# Mutating a minibinder against a clostridial DUF1667 protein

The starting design is an 89-residue helical minibinder that rests mainly its second and third helices against a DUF1667 domain-containing protein from Clostridia.

Target: MTEVKELTCISCPLGCGLTVTLEGKEVVKVEGNTCPKGKAYGEKEVTDPTRIVTSSVRVKGGILPVVSVKTASDIPKGKIAECSRALKAVELQAPVQIGEVVLKNVCNTGVDMIATRNVRAKTS

Starting binder: SSALMDVLNEFEPSSREDKRDLFLFFADMAADELPEKRADKFLDKKEVAERHFRRGEYGEVGKVLRKAYGDDDEEFDKLLERFLEKLLQ

Co-folded model of the target and the binder:
């Protein structure tokens, strides 16, 4: 069974539009890439899509009202929306330390969400 | 520069890293308002926009996100207004 999938390459700032052709479970070709990284991305994306998720959450009492967070490692792409929803309820209390676990085992992925910056508390 | 970057430049913390944190918050807020299929595509473009941000190509950040959000510039501008309201409280 031949399937055609359309993707955006995220391997570089160009953001190439890719067309991936599959026969059954096997990738037959990748088109639209401008470099070899785009081809490799297209092949992996249709067979095992994973991501490091970068996001930001609210911080109470900090010199900045938000702080960036990320998954400590890749998680399945199908879990990203659920992860994003889980992060909506998060509000950290300043100070925030880089590496602080924000959510443990996010969405049953086995992967923690961690803060990627310090945010100092407001003094006044 | 884009409207998004103009908004980010208005905040008192103004380091490049501070603007990145605000941009990521905005991007996730935007993705949350989209249907799941469009949100998935938007989140891929968010990563492209983040690469532009790291390269200092700030006009491209706004362009990528606006295009990915949809064809209606008015709805994107309303999103920016809600973003500011949420942060300023």
């Amino acid at each position: 069974m031949t399937e055609v999938k359309e993707l955006t390459c995220i391997s570089c700032p160009l953001g190439c539009g890719l067309t991936v052709t599959l026969e059954g479970k096997e990738v037959v070709k990748v088109e639209g890439n401008t470099c070899p990284k785009g081809k490799a991305y297209g092949e992996k994306e249709v067979t095992d899509p994973t991501r490091i998720v970068t996001s930001s959450v609210r911080v109470k009492g900090g010199i900045l009202p938000v702080v960036s967070v990320k998954t400590a490692s890749d998680i399945p792409k199908g879990k990203i929306a659920e992860c994003s929803r889980a992060l909506k309820a998060v509000e950290l209390q300043a100070p925030v330390q880089i590496g602080e676990v924000v959510l443990k085992n996010v969405c049953n992925t086995g992967v923690d969400m961690i803060a990627t910056r310090n945010v100092r508390a407001k003094t006044s | 520069s884009s409207a998004l970057m103009d908004v980010l430049n208005e905040f008192e913390p103004s380091s490049r890293e501070d603007k990145r944190d605000l941009f990521l918050f905005f991007a996730d807020m935007a993705a949350d308002e989209l249907p799941e299929k469009r949100a998935d595509k938007f989140l891929d473009k968010k990563e492209v926009a983040e690469r532009h941000f790291r390269r200092g190509e700030y006009g491209e950040v706004g362009k990528v996100l606006r295009k990915a959000y949809g064809d209606d510039d008015e709805e994107f501008d309303k999103l920016l207004e809600r973003f500011l309201e949420k942060l300023l409280q």

Helix 2 lies across the target strands carrying S55, S56 and V66 to S68, while helix 3 reaches target T54, K77 and I80. All structures and binding outcomes here are computed, not measured.

## D to K at position 21, V to Y at 48

Binder D21 hydrogen-bonds to target S56 and S68 and pairs with R117; binder V48 has no steady contact. Which way does binding move with lysine and tyrosine there?

Downward, by prediction, with no reliable pose. Lysine may be repelled by target R117.

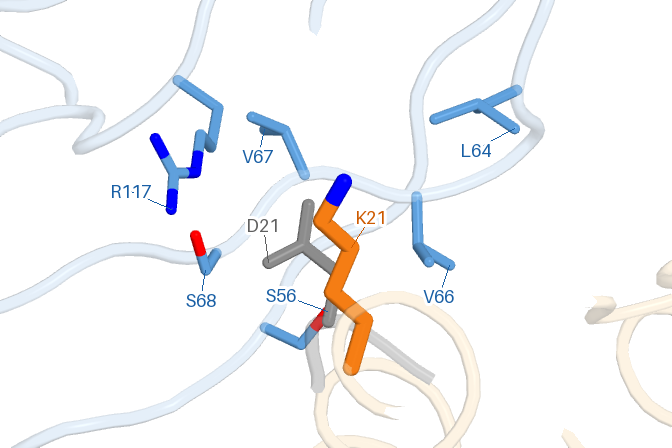
D to K at position 21 (old side chain gray, new orange), near target S56, S68 and R117 (blue). Here and below, any dashes link polar atoms that lie close in one sampled model; the text counts only contacts that most of the models share.

## F to A at position 25, K to E at 78

Binder F25 rests against target S56, V57, R58 and V66; binder K78 has no steady partner. Are alanine and glutamate likely to make the binder stickier?

No, it is predicted to be less sticky. Its placement is uncertain, but losing the ring plausibly removes useful packing.

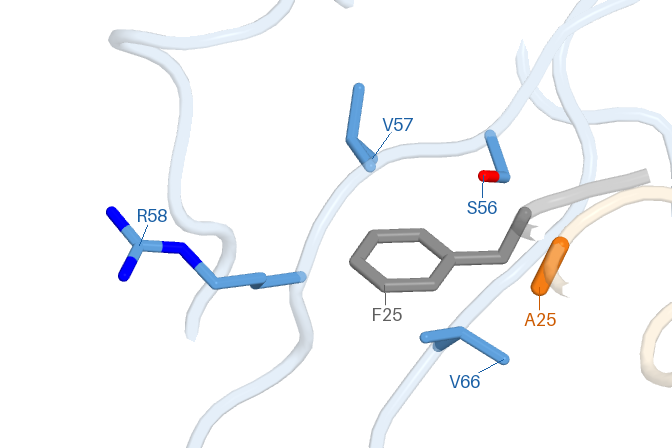
F to A at position 25, beside target S56, R58 and V66.

## F to D at position 25, Q to S at 89

Binder F25 covers that same patch, and Q89 grazes target R58. With aspartate and serine, is binding increased, decreased or unchanged?

Predicted binding decreases, and no dependable pose emerges. A short, charged side chain probably replaces the ring poorly.

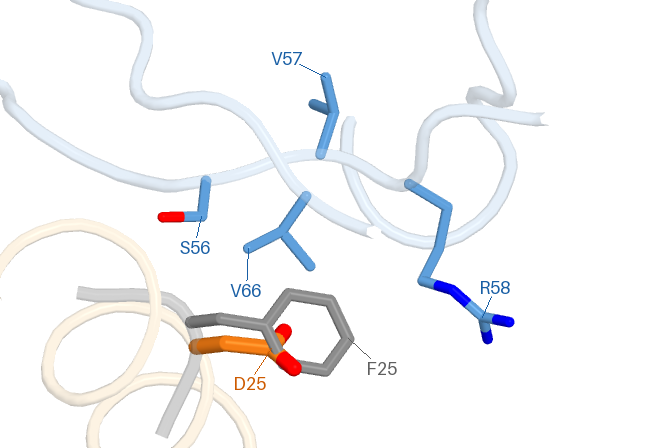
F to D at position 25, beside target S56, R58 and V66.

## D to E at position 28, E to D at 47

Binder D28 hydrogen-bonds to target S55, and binder E47 brushes target I10 and R51. What is the effect of swapping these acids?

Unfavourable: modelled binding suffers. Charge is preserved, so reach may matter, though there is no trustworthy pose to show how.

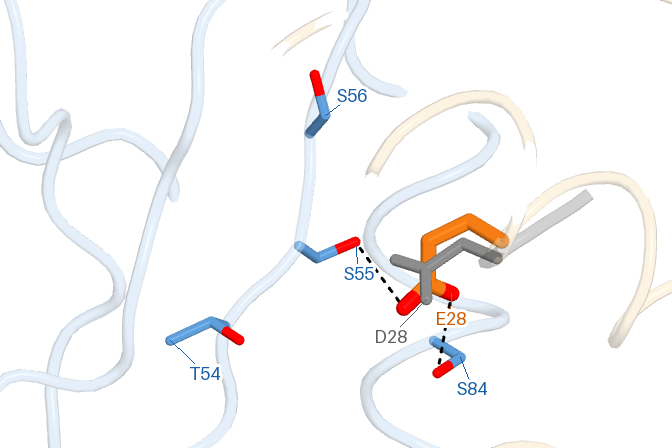
D to E at position 28, near target S55 and S84.

## V to I at position 48, R to H at 51

Binder V48 lacks a steady contact, and binder R51 only skims target I10. Which way does binding move with isoleucine and histidine?

Sharply upward in the prediction, making this the running best. I48 nestles against target I10, P13 and G15, while H51 hydrogen-bonds to the backbone of target I10, S11 and C12. Together they appear to grip a previously little-used loop.

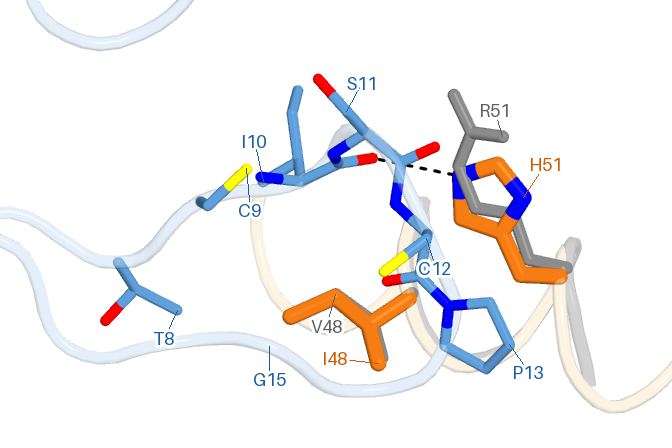
V to I at position 48 and R to H at 51, along target I10 to P13.

## D to E at position 44, H to F at 51

Binder D44 now forms salt bridges with target R51 and K77, while binder H51 holds the loop. Are glutamate and phenylalanine likely to add stickiness?

No, weaker binding is expected. E44 loses both bridges, and F51 touches target I10 and G15 but cannot hydrogen-bond through its ring. Either loss could be responsible.

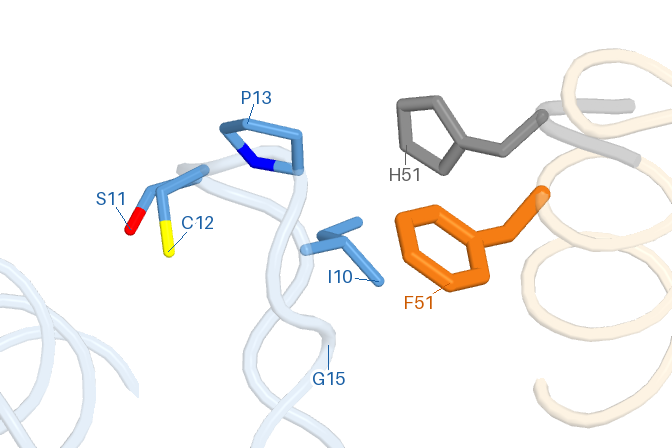
H to F at position 51, near target I10, P13 and G15.

## P to K at position 13, R to H at 20

Binder P13 lightly touches target I63 and L64, as binder R20 does target T54 and S68. Do lysine and histidine raise binding, lower it or leave it unchanged?

They greatly lower computed binding. Neither keeps a steady contact, and binder D21 and L22 lose contacts with the target strands, suggesting an indirect disturbance of helix 2.

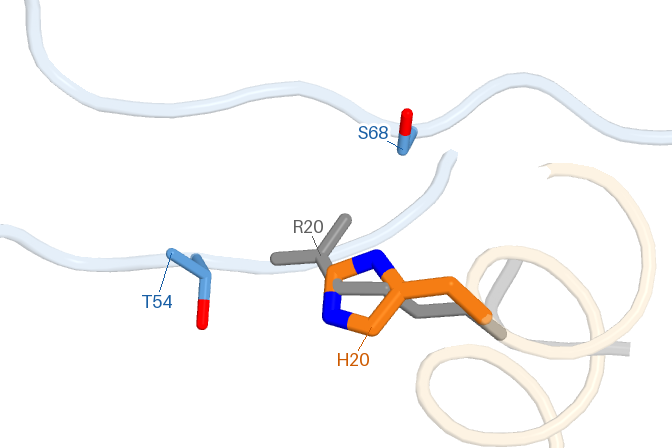
R to H at position 20, near target T54 and S68.

## F to Y at position 25, L to Y at 43

Binder F25 lies against target S56, R58 and V66, while binder L43 scarcely reaches target I80. What is the effect of tyrosine at both?

Favourable: predicted binding improves, and both are carried forward. Y25 keeps its packing and adds a backbone hydrogen bond to target S56. Y43 meets target I80 and A81 and hydrogen-bonds to S84. Rings with polar tips seem to suit these mixed surfaces.

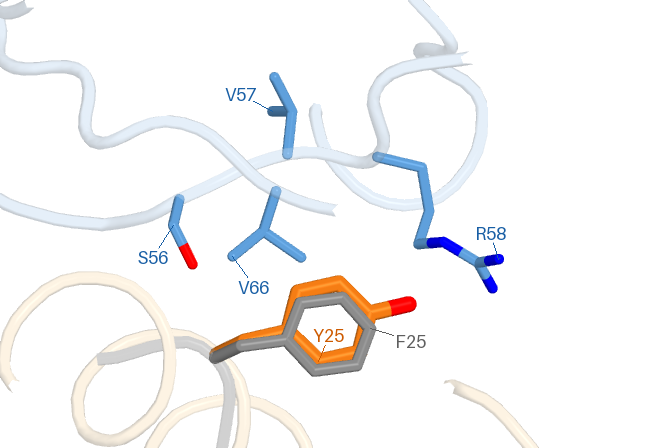
F to Y at position 25, beside target S56, R58 and V66.

## Y to E at position 25, D to N at 28

Binder Y25 covers target S56, R58 and V66, and binder D28 bonds to target S55. Where does binding go with glutamate and asparagine?

Steeply downward, by prediction. N28 keeps its bond, and E25 bonds to target S56 but no longer lies against R58. The missing ring is a likely cause.

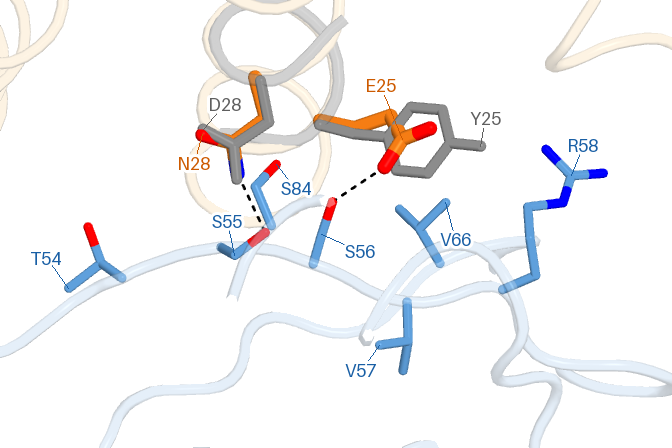
Y to E at position 25 and D to N at 28, near target S55, S56 and R58.

## R to F at position 20, D to A at 21

Binder R20 grazes target T54 and S68; binder D21 bonds to target S56, S68 and R117. Are phenylalanine and alanine likely to make the binder stickier?

Yes, it is predicted to be stickier and becomes the running best. F20 hardly engages. A21 gives up the salt bridge but keeps its backbone bond to target S56 and fits against V66, V67 and S68. Binder V7 and E10 also gain contacts, perhaps because a smaller residue lets the binder settle closer.

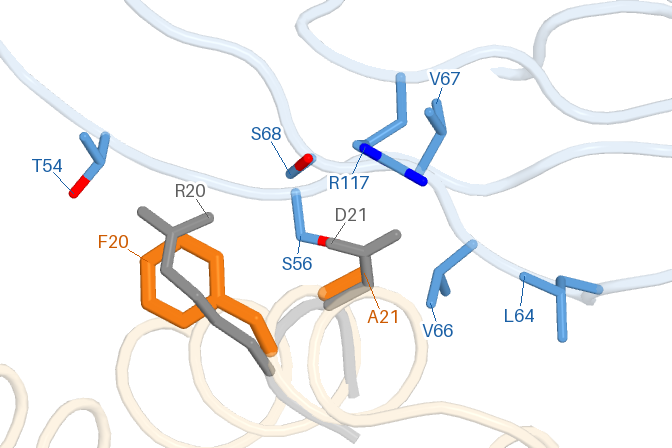
R to F at position 20 and D to A at 21, near target S56, V66 and S68.

## F to Y at position 11, D to T at 28

Binder F11 leans on target L64 and P65; binder D28 bonds to target S55 and K88. With tyrosine and threonine, is binding increased, decreased or unchanged?

Decreased, as modelled. Y11 adds target V66 and T28 retains target S55, but binder A21 loses packing, which may outweigh the gains.

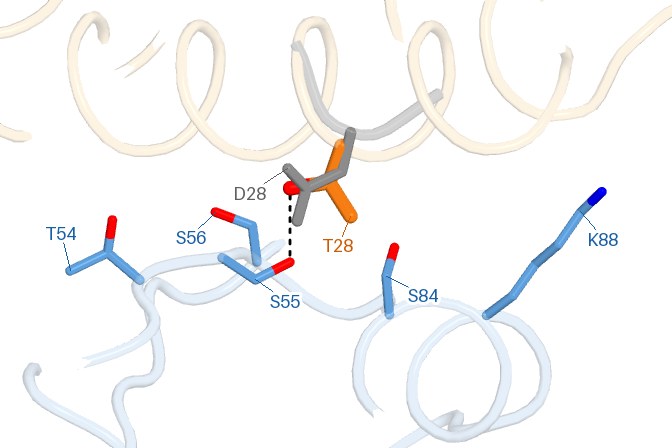
D to T at position 28, near target S55 and K88.

## V to Y at position 7, K to T at 46

Binder V7 touches target R58 and V66, and binder K46 bonds to the backbone of target T54. What effect do tyrosine and threonine have?

Very unfavourable for predicted binding. Y7 lies on target P65 and V66, T46 has no steady partner, and binder A21 loses its backbone bond. Tyrosine may be too bulky, or threonine too short.

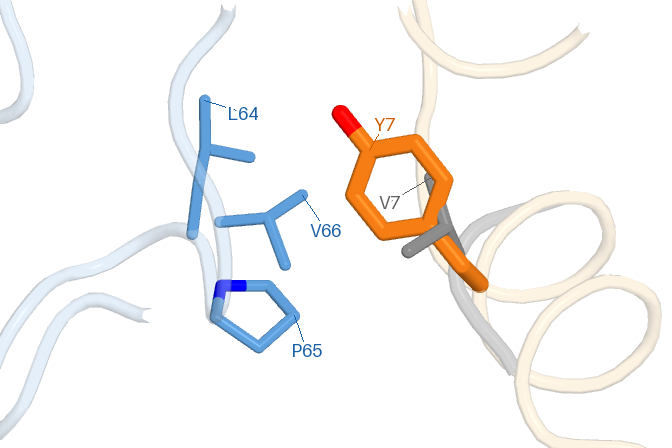
V to Y at position 7, near target P65 and V66, with the old binder laid onto the new pose.

## D to M at position 18, L to T at 24

Binder D18 contacts target L64, and binder L24 spans target T54, S55 and S68. Which way do methionine and threonine move binding?

Downward, in the model. M18 adds target P65, and T24 hydrogen-bonds to target S55 and S56. These gains may not repay the loss of leucine's broader packing and of contacts from binder V7 and E10.

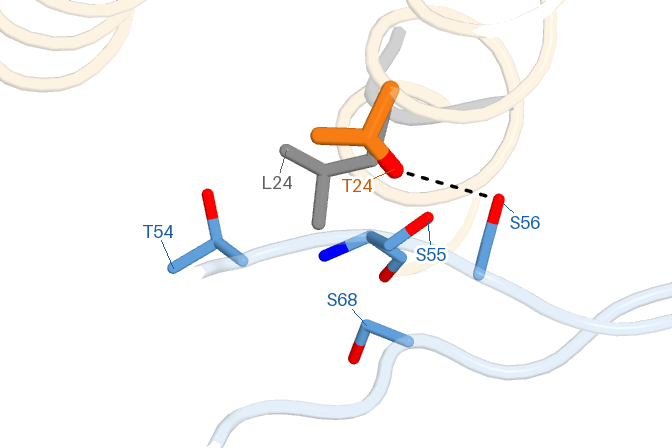
L to T at position 24, near target T54, S55 and S68.

## Y to E at position 25, H to I at 52

Binder Y25 sits on target S56, R58 and V66; binder H52 bonds to the backbone of target P13. Are glutamate and isoleucine likely to add stickiness?

No, far weaker binding is predicted, without a reliable pose. Removing both the aromatic packing and a hydrogen-bonding side chain could loosen both helices.

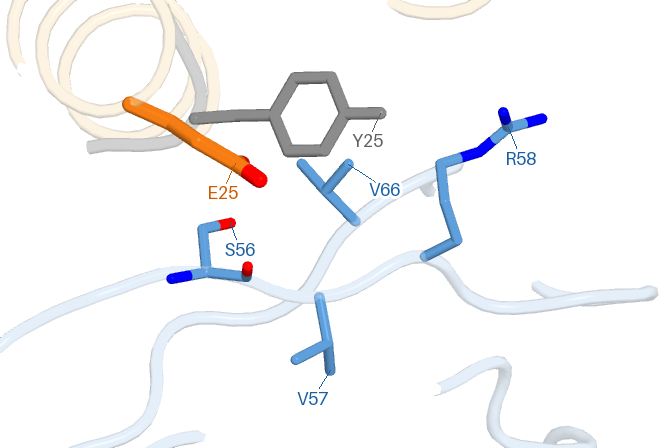
Y to E at position 25, near target R58 and V66, with the variant laid onto the earlier design's pose.

## V to Q at position 7, H to Y at 51

Binder V7 meets target R58 and V66, while binder H51 bonds to target I10 and C12. With glutamine and tyrosine, does binding rise, fall or hold?

Computed binding falls sharply. Y51 still bonds to the loop, but Q7 disengages and binder E10 loses its salt bridge. Helix 1 may be the problem, though neither mutation is tested alone.

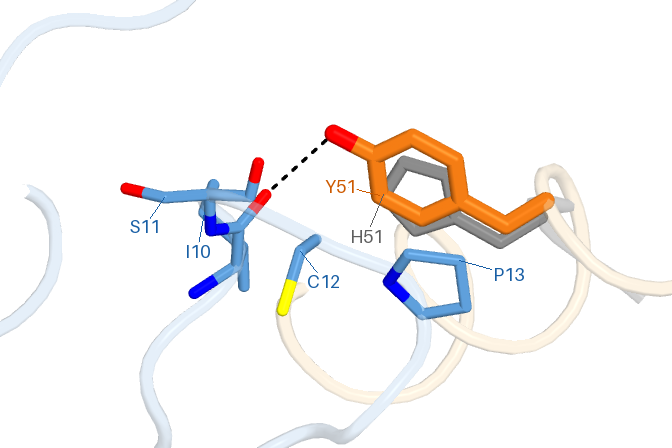
H to Y at position 51, along target I10 to P13.

## E to H at position 10, D to E at 44

Binder E10 pairs with target R58, and binder D44 with target R51 and K77. What is the effect of histidine and glutamate?

Unfavourable: expected binding suffers. H10 has no steady contact and E44 merely touches target K77, so lost salt bridges are the probable cost.

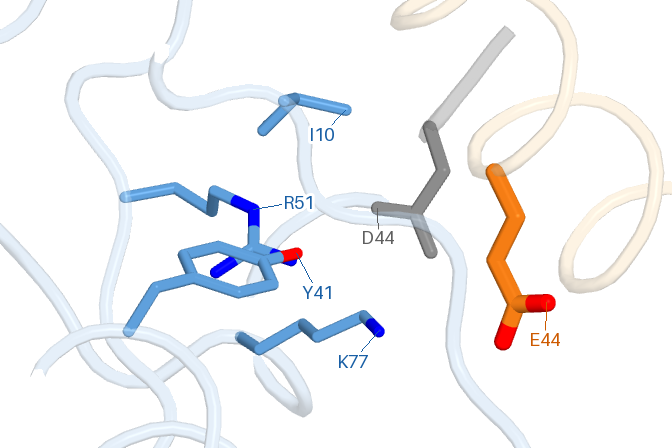
D to E at position 44, near target I10, R51 and K77.

## Y to E at position 43, H to R at 51

Binder Y43 engages target I80, A81 and S84, and binder H51 holds target I10 to P13. Which way does binding move with glutamate and arginine?

Far downward, by prediction. Neither new residue keeps a steady contact, which likely strips helix 3 of important anchors.

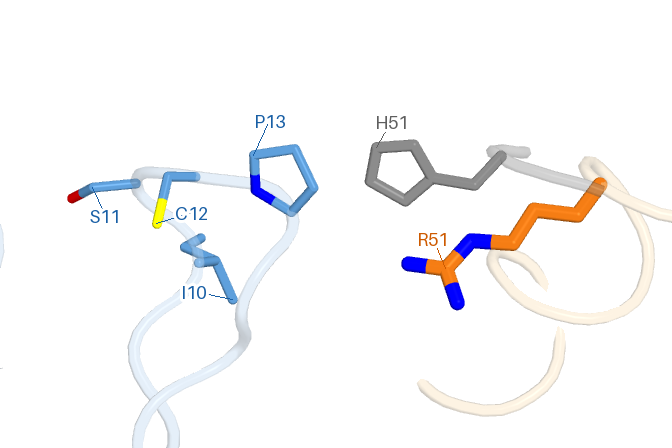
H to R at position 51, along target I10 to P13.

## What this target wants from a binder

The overall best design carries F20, A21, Y25, Y43, I48 and H51. It has a confidently modelled interface and is predicted to bind far better than the start.

Final binder: SSALMDVLNEFEPSSREDKFALFLYFADMAADELPEKRADKFYDKKEIAEHHFRRGEYGEVGKVLRKAYGDDDEEFDKLLERFLEKLLQ

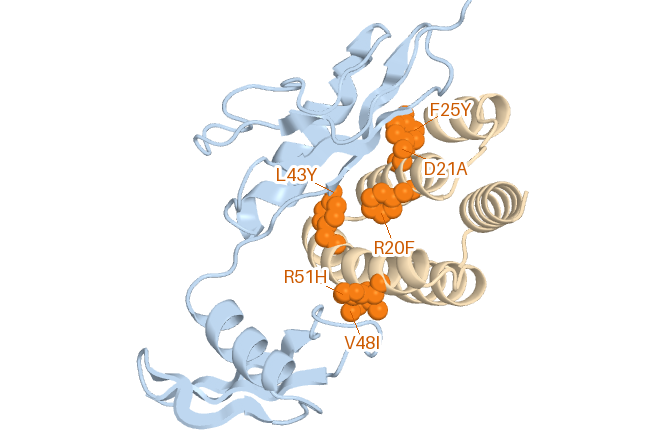
The final complex, with the target pale blue, the binder pale orange and the changed side chains as orange spheres.

Because mutations come in pairs, individual preferences are inferences. Against the target strands, the predictions favor a small residue at binder position 21, leucine at 24, an aromatic ring at 25 and aspartate at 28, supported by binder V7 and E10. On helix 3 they favor I48 and H51 against the target's I10 to G15 loop, Y43 against the target helix, D44 for salt bridges and K46 for a bond to the target backbone.

They disfavor lysine at binder position 21, alanine or acids at 25, and replacing histidine at 51. Even conservative swaps, such as D to E at position 44, and changes at lightly touching positions 13 and 20 deserve caution.